# Side-chain replacements in a minibinder for a PTS EIIA domain

The target was a bacterial PTS EIIA type-2 domain-containing protein.

Target sequence: MKIADILTKEHIITELNSYDKKGVLDELSSFLKDKGEISNKENLLAALIEREKLGSTGIGENVAIPHAKISEIDKIITVFARSQNGVEFESLDQKPVNFIYLILAPENSVGQHLKALARISRLFNNPSLRESVLRAHETDQIYSILVDEDSKFI

Starting binder sequence: STLRERLAARTGPLGPAGERRLARDRAARSMLRIIGADEGVNIDAVLDADMLDPAIERIRRAFREAPKKVEEELRALVRRAEERQAQ

Modelled complex:
């Protein structure tokens, strides 16, 4: 799967308002409800918090990939969000997180979230990509940076 | 001890190649923790291993080629690590 298959420009948050894990997960859940992608914000937030309790999804190098399976969707939904100042996300390397990529998968899906996790992790392992995303000014620039770099992979 | 300290003890102070190897090993450990949590597989024996180079290649291949087999591959990796610790 390609990033363009799972991310739209309308699902990019150029600057998060929150500074910690719970605040960011709440902000992401509200964003998706406001977009009409989900109807039950509290259920989504609870699912995300419960997944984080199994172990932080802050993978290091200023990247987090929060994810959960929920029953009210029938296809994968993703959101990319940036924080210039960084979010306290209990990351495995104990660094703040600037790049947060939310992945929601249908409850009955098999392996969909793993494919997305692998793709996004590979994409953000590139320091030049991370720097370019930090320097971007608006949604269209961020989207182009992500899609263009992703086009280099099979 | 940290991964940097353990690697430096084996090879001396890290140069650019050593730093790249450390970064790859850290990334693999991070993904193993996430996948283990998602699949309900305890991976402590794998994370306690001194180096993950063979595990890194197996996990990277499984993601690309057979994502539905990732739980099976992860459990096999845990079993192998546990067998080494019992020796």
């Amino acid at each position: 799967m390609k990033i363009a298959d799972i991310l739209t420009k309308e699902h990019i948050i150029t600057e998060l308002n929150s500074y910690d894990k719970k605040g960011v997960l709440d902000e992401l859940s509200s964003f998706l409800k406001d977009k009409g992608e989900i109807s039950n914000k509290e259920n989504l937030l609870a699912a995300l918090i419960e997944r984080e309790k199994l172990g932080s999804t802050g993978i290091g190098e200023n990247v987090a990939i929060p994810h959960a399976k929920i029953s009210e969707i029938d296809k994968i939904i993703t959101v990319f969000a940036r924080s210039q100042n960084g979010v306290e996300f209990e990351s495995l390397d104990q660094k703040p997180v600037n790049f947060i990529y939310l992945i929601l998968a249908p409850e009955n899906s098999v392996g969909q979230h793993l494919k997305a996790l692998a793709r996004i992790s590979r994409l953000f392992n590139n320091p030049s990509l991370r720097e370019s995303v930090l320097r971007a000014h608006e949604t269209d620039q961020i989207y182009s940076i992500l899609v263009d770099e992703d086009s280099k992979f099979i | 001890s940290t991964l940097r300290e353990r690697l430096a003890a084996r090879t001396g102070p890290l140069g650019p190649a050593g730093e790249r190897r450390l970064a790859r090993d850290r990334a693999a450990r991070s993904m193993l923790r996430i996948i283990g949590a998602d699949e309900g597989v305890n991976i402590d024996a794998v994370l306690d291993a001194d180096m993950l180079d063979p595990a890194i290649e197996r996990i990277r291949r499984a993601f690309r080629e057979a994502p539905k087999k990732v739980e099976e591959e992860l459990r096999a990796l845990v079993r192998r690590a546990e067998e080494r610790q019992a020796q």

Every structure and binding outcome here was predicted from a modelled interface, not measured.

## Trial 1: I35L/D38E

The I35L/D38E variant was dropped, with far weaker predicted binding than the start. In binder helix 2, D38 had formed a salt bridge with target R51 and a hydrogen bond with target H67, while I35 had grazed target L114. No reliable pose emerged. The longer glutamate may have misplaced the charge, although the leucine could also have contributed.

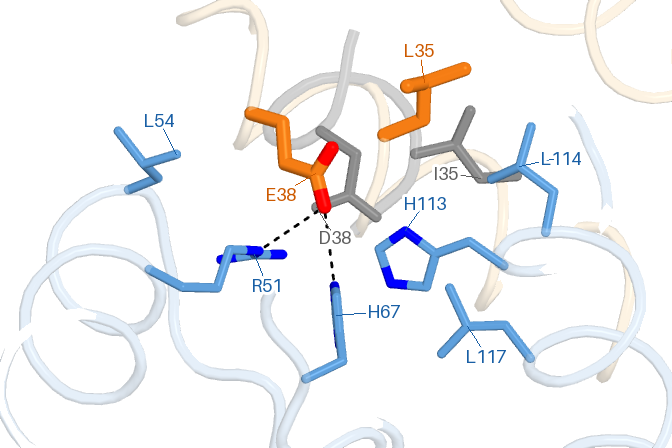
I35L/D38E near target R51, H67 and L114, with old side chains gray, new ones orange and target residues blue. Dashes in these pictures mark polar contacts in a single prediction; the text goes by what most predictions agree on, which may be fewer bonds.

## Trial 2: L7F/P67V

L7F/P67V was predicted to leave the binder far less able to bind. P67 in binder helix 4 had rested against target K115, whereas L7 in helix 1 had no lasting target contact. The variant could not be placed confidently. Losing proline's rigidity or adding a bulky ring may have disturbed the binder's shape.

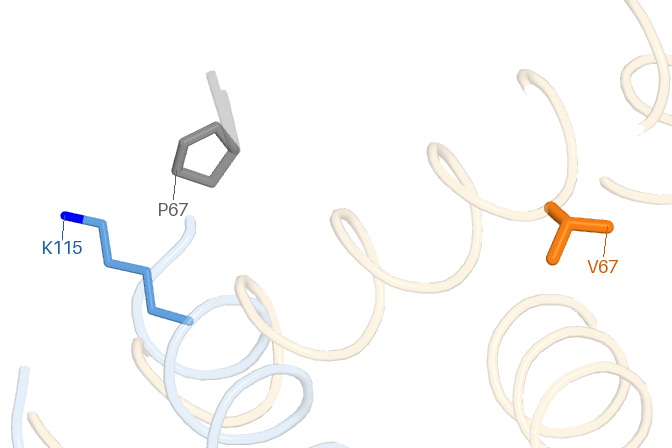
P67V, overlaid on the earlier pose, beside target K115.

## Trial 3: I34D/E39F

Predicted affinity for I34D/E39F declined steeply from the running best. In binder helix 2, I34 had nestled against target T57, I59 and L117, and E39 had only brushed target L114. The variant had no dependable pose, plausibly because burying aspartate's charge against a largely nonpolar patch is costly.

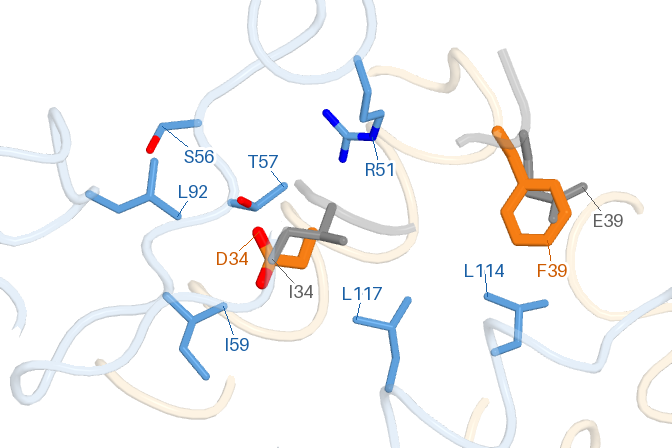
I34D/E39F, overlaid on the earlier pose, near target T57, I59, L114 and L117.

## Trial 4: S30N/D38N

The binder with S30N/D38N underperformed the running best in predicted binding. S30 in binder helix 2 had hydrogen-bonded to the backbone of target I59, and the variant's placement was uncertain. Asparagine at binder position 38 kept aspartate's size but lacked the charge that paired with target R51, a possible cause of the decline.

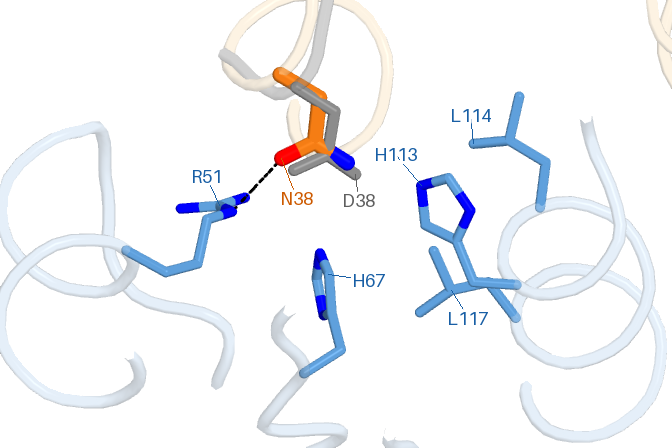
D38N near target R51, H67 and H113.

## Trial 5: R33K/D38I

Variant R33K/D38I behaved in the model as a severely compromised binder. R33 in binder helix 2 had lain against target L92, and no convincing pose remained. Lysine preserved the positive charge, so suspicion fell mainly on isoleucine, which could offer target R51 and H67 neither a charge nor a side-chain hydrogen bond.

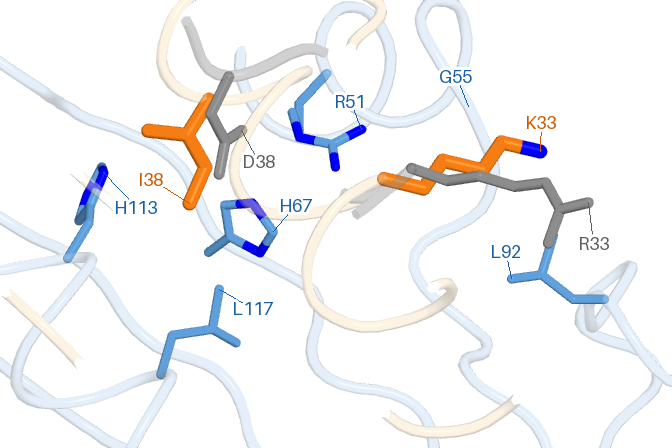
R33K/D38I near target R51, H67 and L92.

## Trial 6: I34V/R64M

The I34V/R64M variant showed essentially unchanged predicted binding and was not carried forward. Binder V34 kept the backbone hydrogen bond to target R51 but lost isoleucine's packing, and M64 in helix 3 gave up a marginal contact with target R122. The pose shifted: binder P67 met target R119 and R122, and binder V70 replaced F63 against target A118. These gains may have offset the losses.

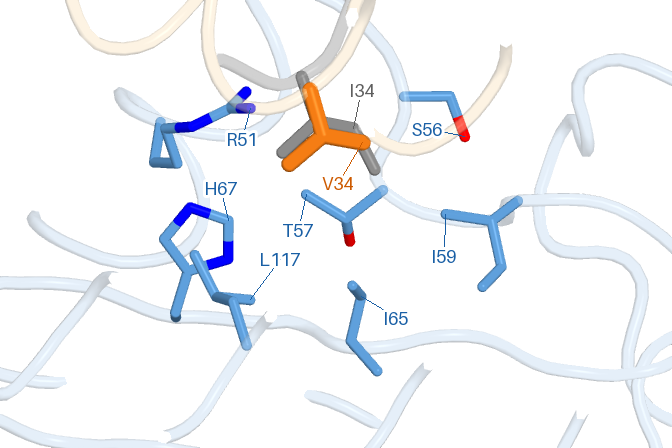
I34V near target R51, T57, I59 and L117.

## Trial 7: M31S/I34Q

The M31S/I34Q variant was set aside, its predicted binding far worse. Binder M31 in helix 2 had contacted target L117 and S121, sharing L117 with binder I34. No trustworthy pose was obtained. Two polar replacements on this helical face probably removed much of its hydrophobic grip.

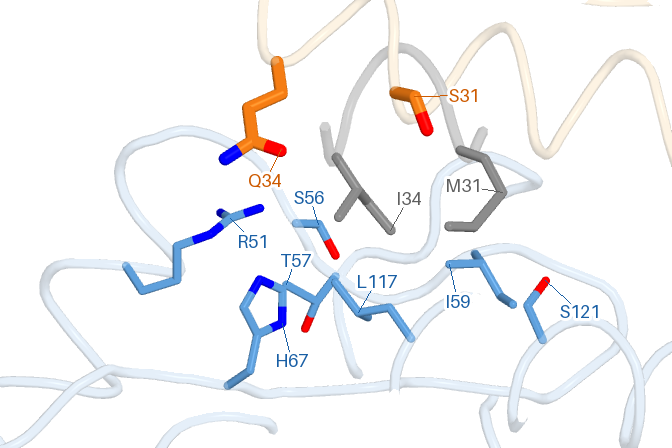
M31S/I34Q, overlaid on the earlier pose, near target I59, L117 and S121.

## Trial 8: S30V/A37F

S30V/A37F was expected to leave the binder much less able to bind. In binder helix 2, valine removed the hydroxyl beside target I59, and phenylalanine replaced an alanine that had just reached target R51 and L54. A lost hydrogen bond or crowding could have been responsible, but the pose was too uncertain to tell.

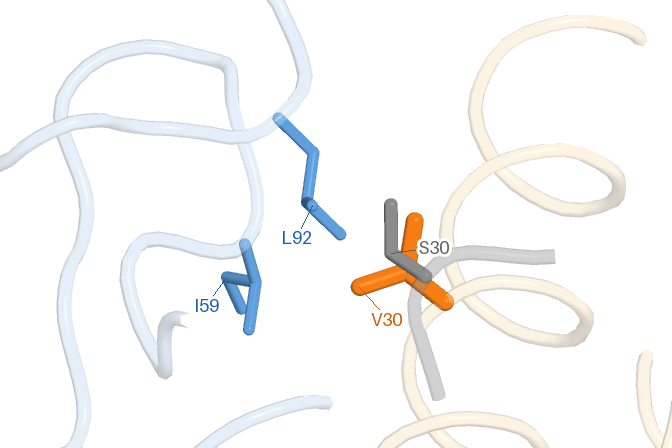
S30V near target I59 and L92.

## Trial 9: F63L/A66S

Predicted affinity for F63L/A66S improved greatly over the start, making it the running best. F63 in binder helix 3 had leaned on target A118. In a shifted pose, L63 instead sat against target S121 and made backbone hydrogen bonds to target R122 and N125. In the adjoining binder loop, S66 skimmed target R122 and F153, where alanine had made no consistent contact.

Binder helix 2 also gained contacts, with A23, R24 and I35 meeting target E61, N125 and L117, respectively. The smaller leucine may have let the whole binder settle more snugly, although neither replacement was tested alone.

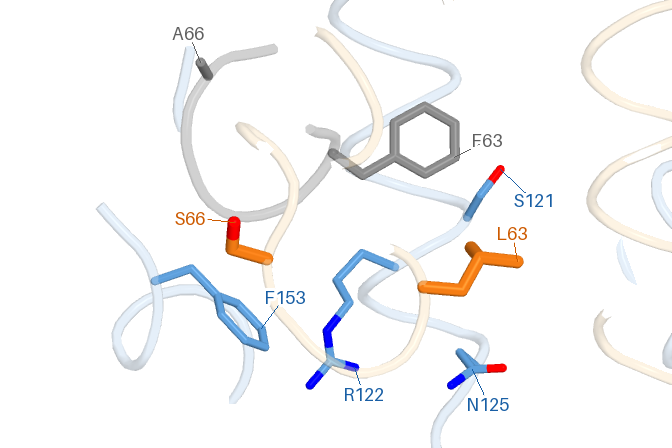
F63L/A66S near target S121, R122, N125 and F153, with the old binder overlaid on the new pose.

## Trial 10: L63H/E65R

The binder with L63H/E65R fell short of the new running best in predicted binding. Binder H63 hydrogen-bonded to target S121 and still touched R122 and N125, but without the backbone bonds. Binder positions 64 and 65 also lost their backbone bonds to target R122. Histidine may have reseated the end of helix 3, or the new arginine may have repelled target R122.

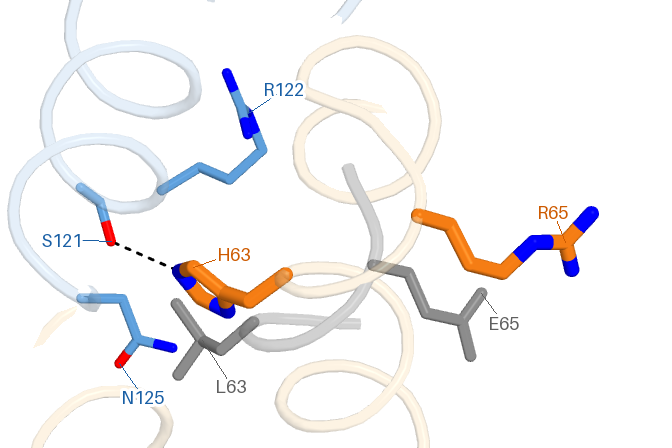
L63H/E65R near target S121, R122 and N125.

## Trial 11: I34W/D38T

Variant I34W/D38T was modelled as a much weaker binder. Binder W34 spread across target R51, H67, A68, H113 and L117 but lost its backbone bond to R51. Binder T38 touched target K69 and hydrogen-bonded to target H113, forfeiting aspartate's links to R51 and H67. Broader aromatic contact apparently could not compensate for those polar interactions.

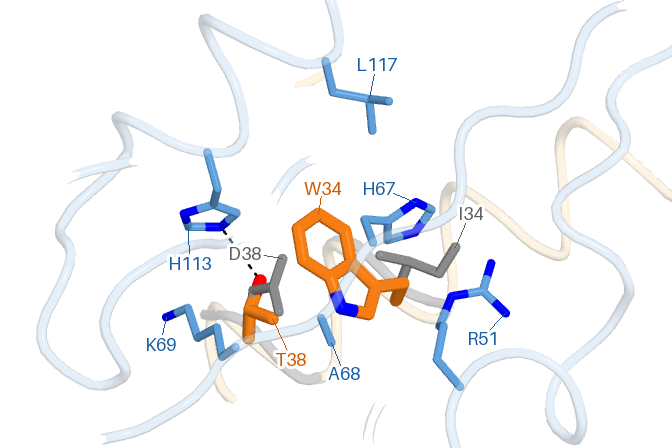
I34W/D38T near target R51, H67, K69 and H113, with the old binder overlaid on the new pose.

## Trial 12: D38S/R75W

The D38S/R75W variant showed far poorer predicted binding. R75 in binder helix 4 had lain against target L114, close to the like charge of target K115. Tryptophan removed that potential repulsion, yet no reliable pose resulted. Its bulk, or serine's inability to form a salt bridge with target R51, may have outweighed any relief.

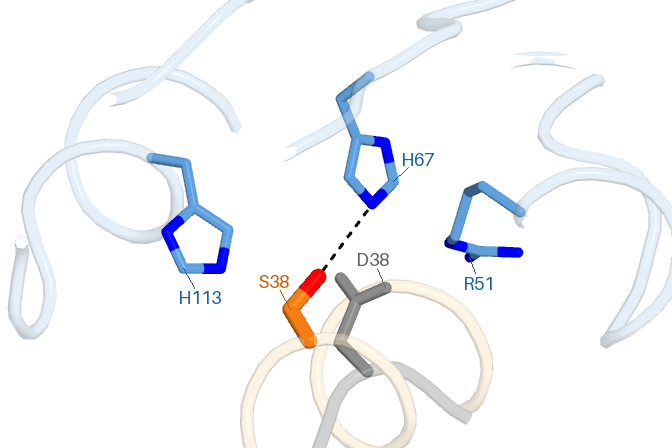
D38S near target R51, H67 and H113.

## Trial 13: P67V/E71Y

The P67V/E71Y variant was discarded, with much weaker computed binding. As the pose shifted, binder position 67 left target R119, R122 and F153 for G111, L114 and K115. Also in binder helix 4, Y71 kept glutamate's contact with target L114 but not K115. Both variants containing P67V fared badly, suggesting without proving that proline helped position this helix.

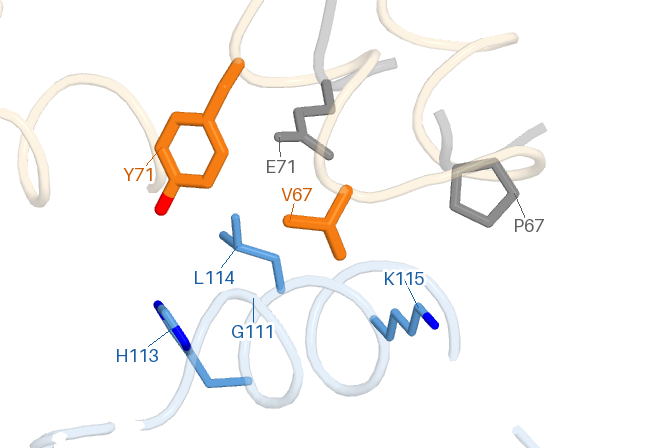
P67V/E71Y near target G111, L114 and K115, with the old binder overlaid on the new pose.

## Trial 14: M31L/I35V

M31L/I35V was predicted to leave the binder better able to bind, and joined F63L/A66S in the running best. In binder helix 2, L31 retained methionine's contacts with target L117 and S121 and added I59. The smaller V35 kept target L114, although both it and binder I34 lost target L117.

In binder helix 4, E71 left target L114 and gained a salt bridge with target K115, while R75 hydrogen-bonded to the backbone of target G111. Reshaping the hydrophobic face may have aligned these polar groups, but the two replacements' shares could not be separated.

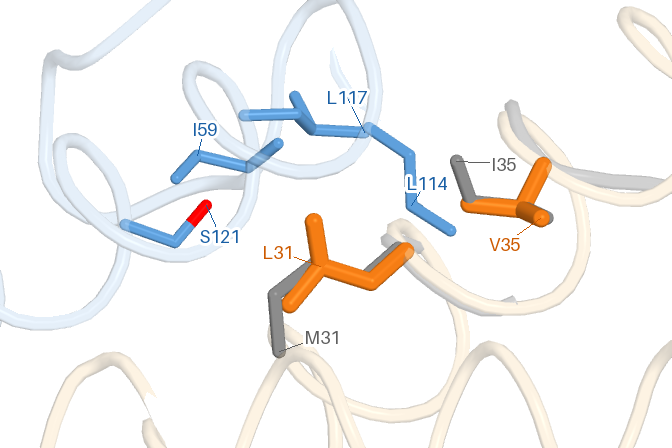
M31L/I35V near target I59, L114, L117 and S121.

## Trial 15: D38G/E71D

Predicted affinity for D38G/E71D fell far below the running best. Binder D38 had engaged target R51, H67 and H113, whereas glycine made no stable contact. Binder D71 still touched target K115 but lost the salt bridge, presumably through shorter reach. Losing both ion pairs probably mattered, and glycine may also have loosened helix 2.

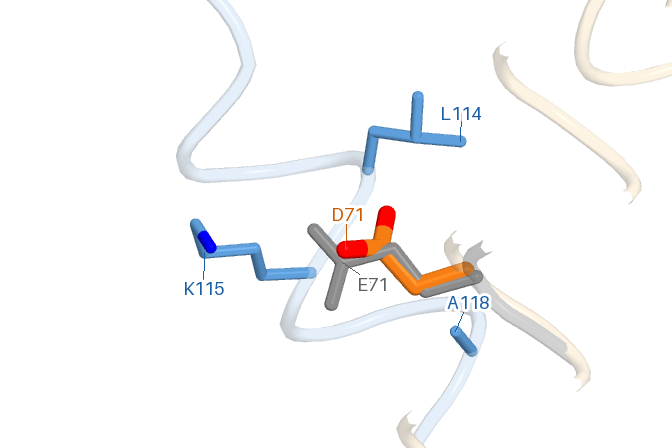
E71D near target L114, K115 and A118.

## Trial 16: A62E/R75I

The binder with A62E/R75I trailed the running best by a wide margin in predicted binding. Binder I75 stayed against target L114 but lost the hydrogen bond to target G111. In binder helix 3, E62 lacked alanine's faint contact with target R122, and neighbouring L63 lost its backbone bonds to target R122 and N125. These losses seemingly outweighed removing a positive charge near target K115.

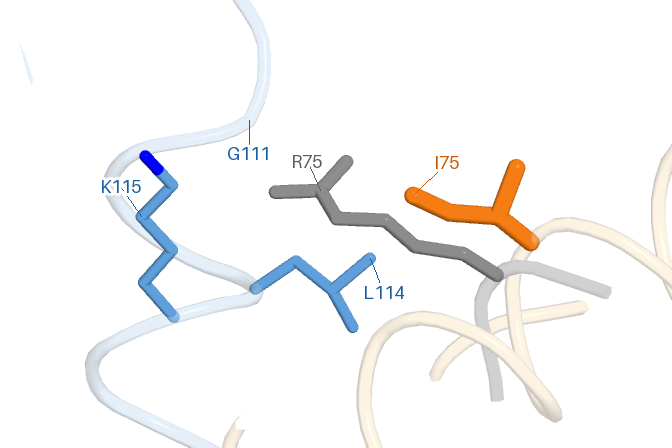
R75I near target G111, L114 and K115.

## Trial 17: L63Y/S66W

Variant L63Y/S66W behaved in the model as a greatly weakened binder. Binder L63 had fitted against target S121, with loop residue S66 at the edge of target R122 and F153. No credible pose was found. Two large aromatic side chains may have blocked the close approach needed for the backbone hydrogen bonds of helix 3.

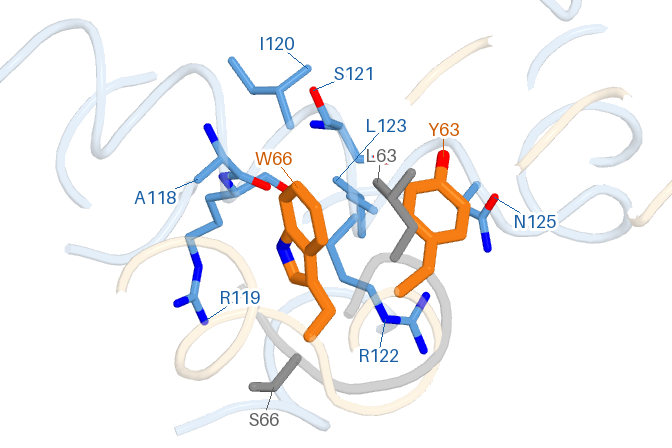
L63Y/S66W, overlaid on the earlier pose, near target S121, R122 and N125.

## The overall best and what the predictions favored

The highest-ranked design carried M31L/I35V/F63L/A66S. Its interface was modelled with confidence, and its predicted binding was far better than that of the start.

Final binder sequence: STLRERLAARTGPLGPAGERRLARDRAARSLLRIVGADEGVNIDAVLDADMLDPAIERIRRALRESPKKVEEELRALVRRAEERQAQ

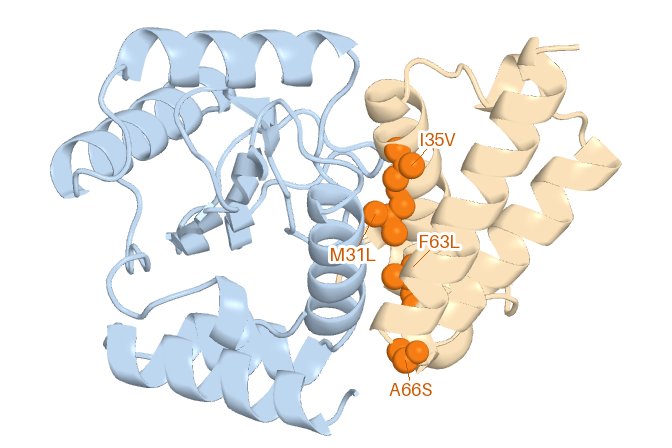
The final complex, with the target pale blue, the binder pale orange and side chains that differ from the start as orange spheres.

Because replacements came in pairs, preferences at single positions remained inferences. On binder helix 2, the predictions favored medium-sized aliphatic side chains at 31, 34 and 35, facing target T57, I59, L114 and L117, flanked by small residues at 30 and 37. They favored aspartate at 38 for target R51, H67 and H113, and every variant that replaced it ranked lower.

Leucine at binder position 63, together with serine at 66, suited backbone hydrogen bonding from the end of helix 3 to target R122 and N125. On helix 4, the predictions favored proline at 67 against target R119, R122 and F153, glutamate at 71 to reach target K115, and arginine at 75 for target G111 and L114. They disfavored variants that put polar groups at binder positions 31 and 34, added aromatic bulk at the interface, or gave up salt bridges and hydrogen bonds for packing alone.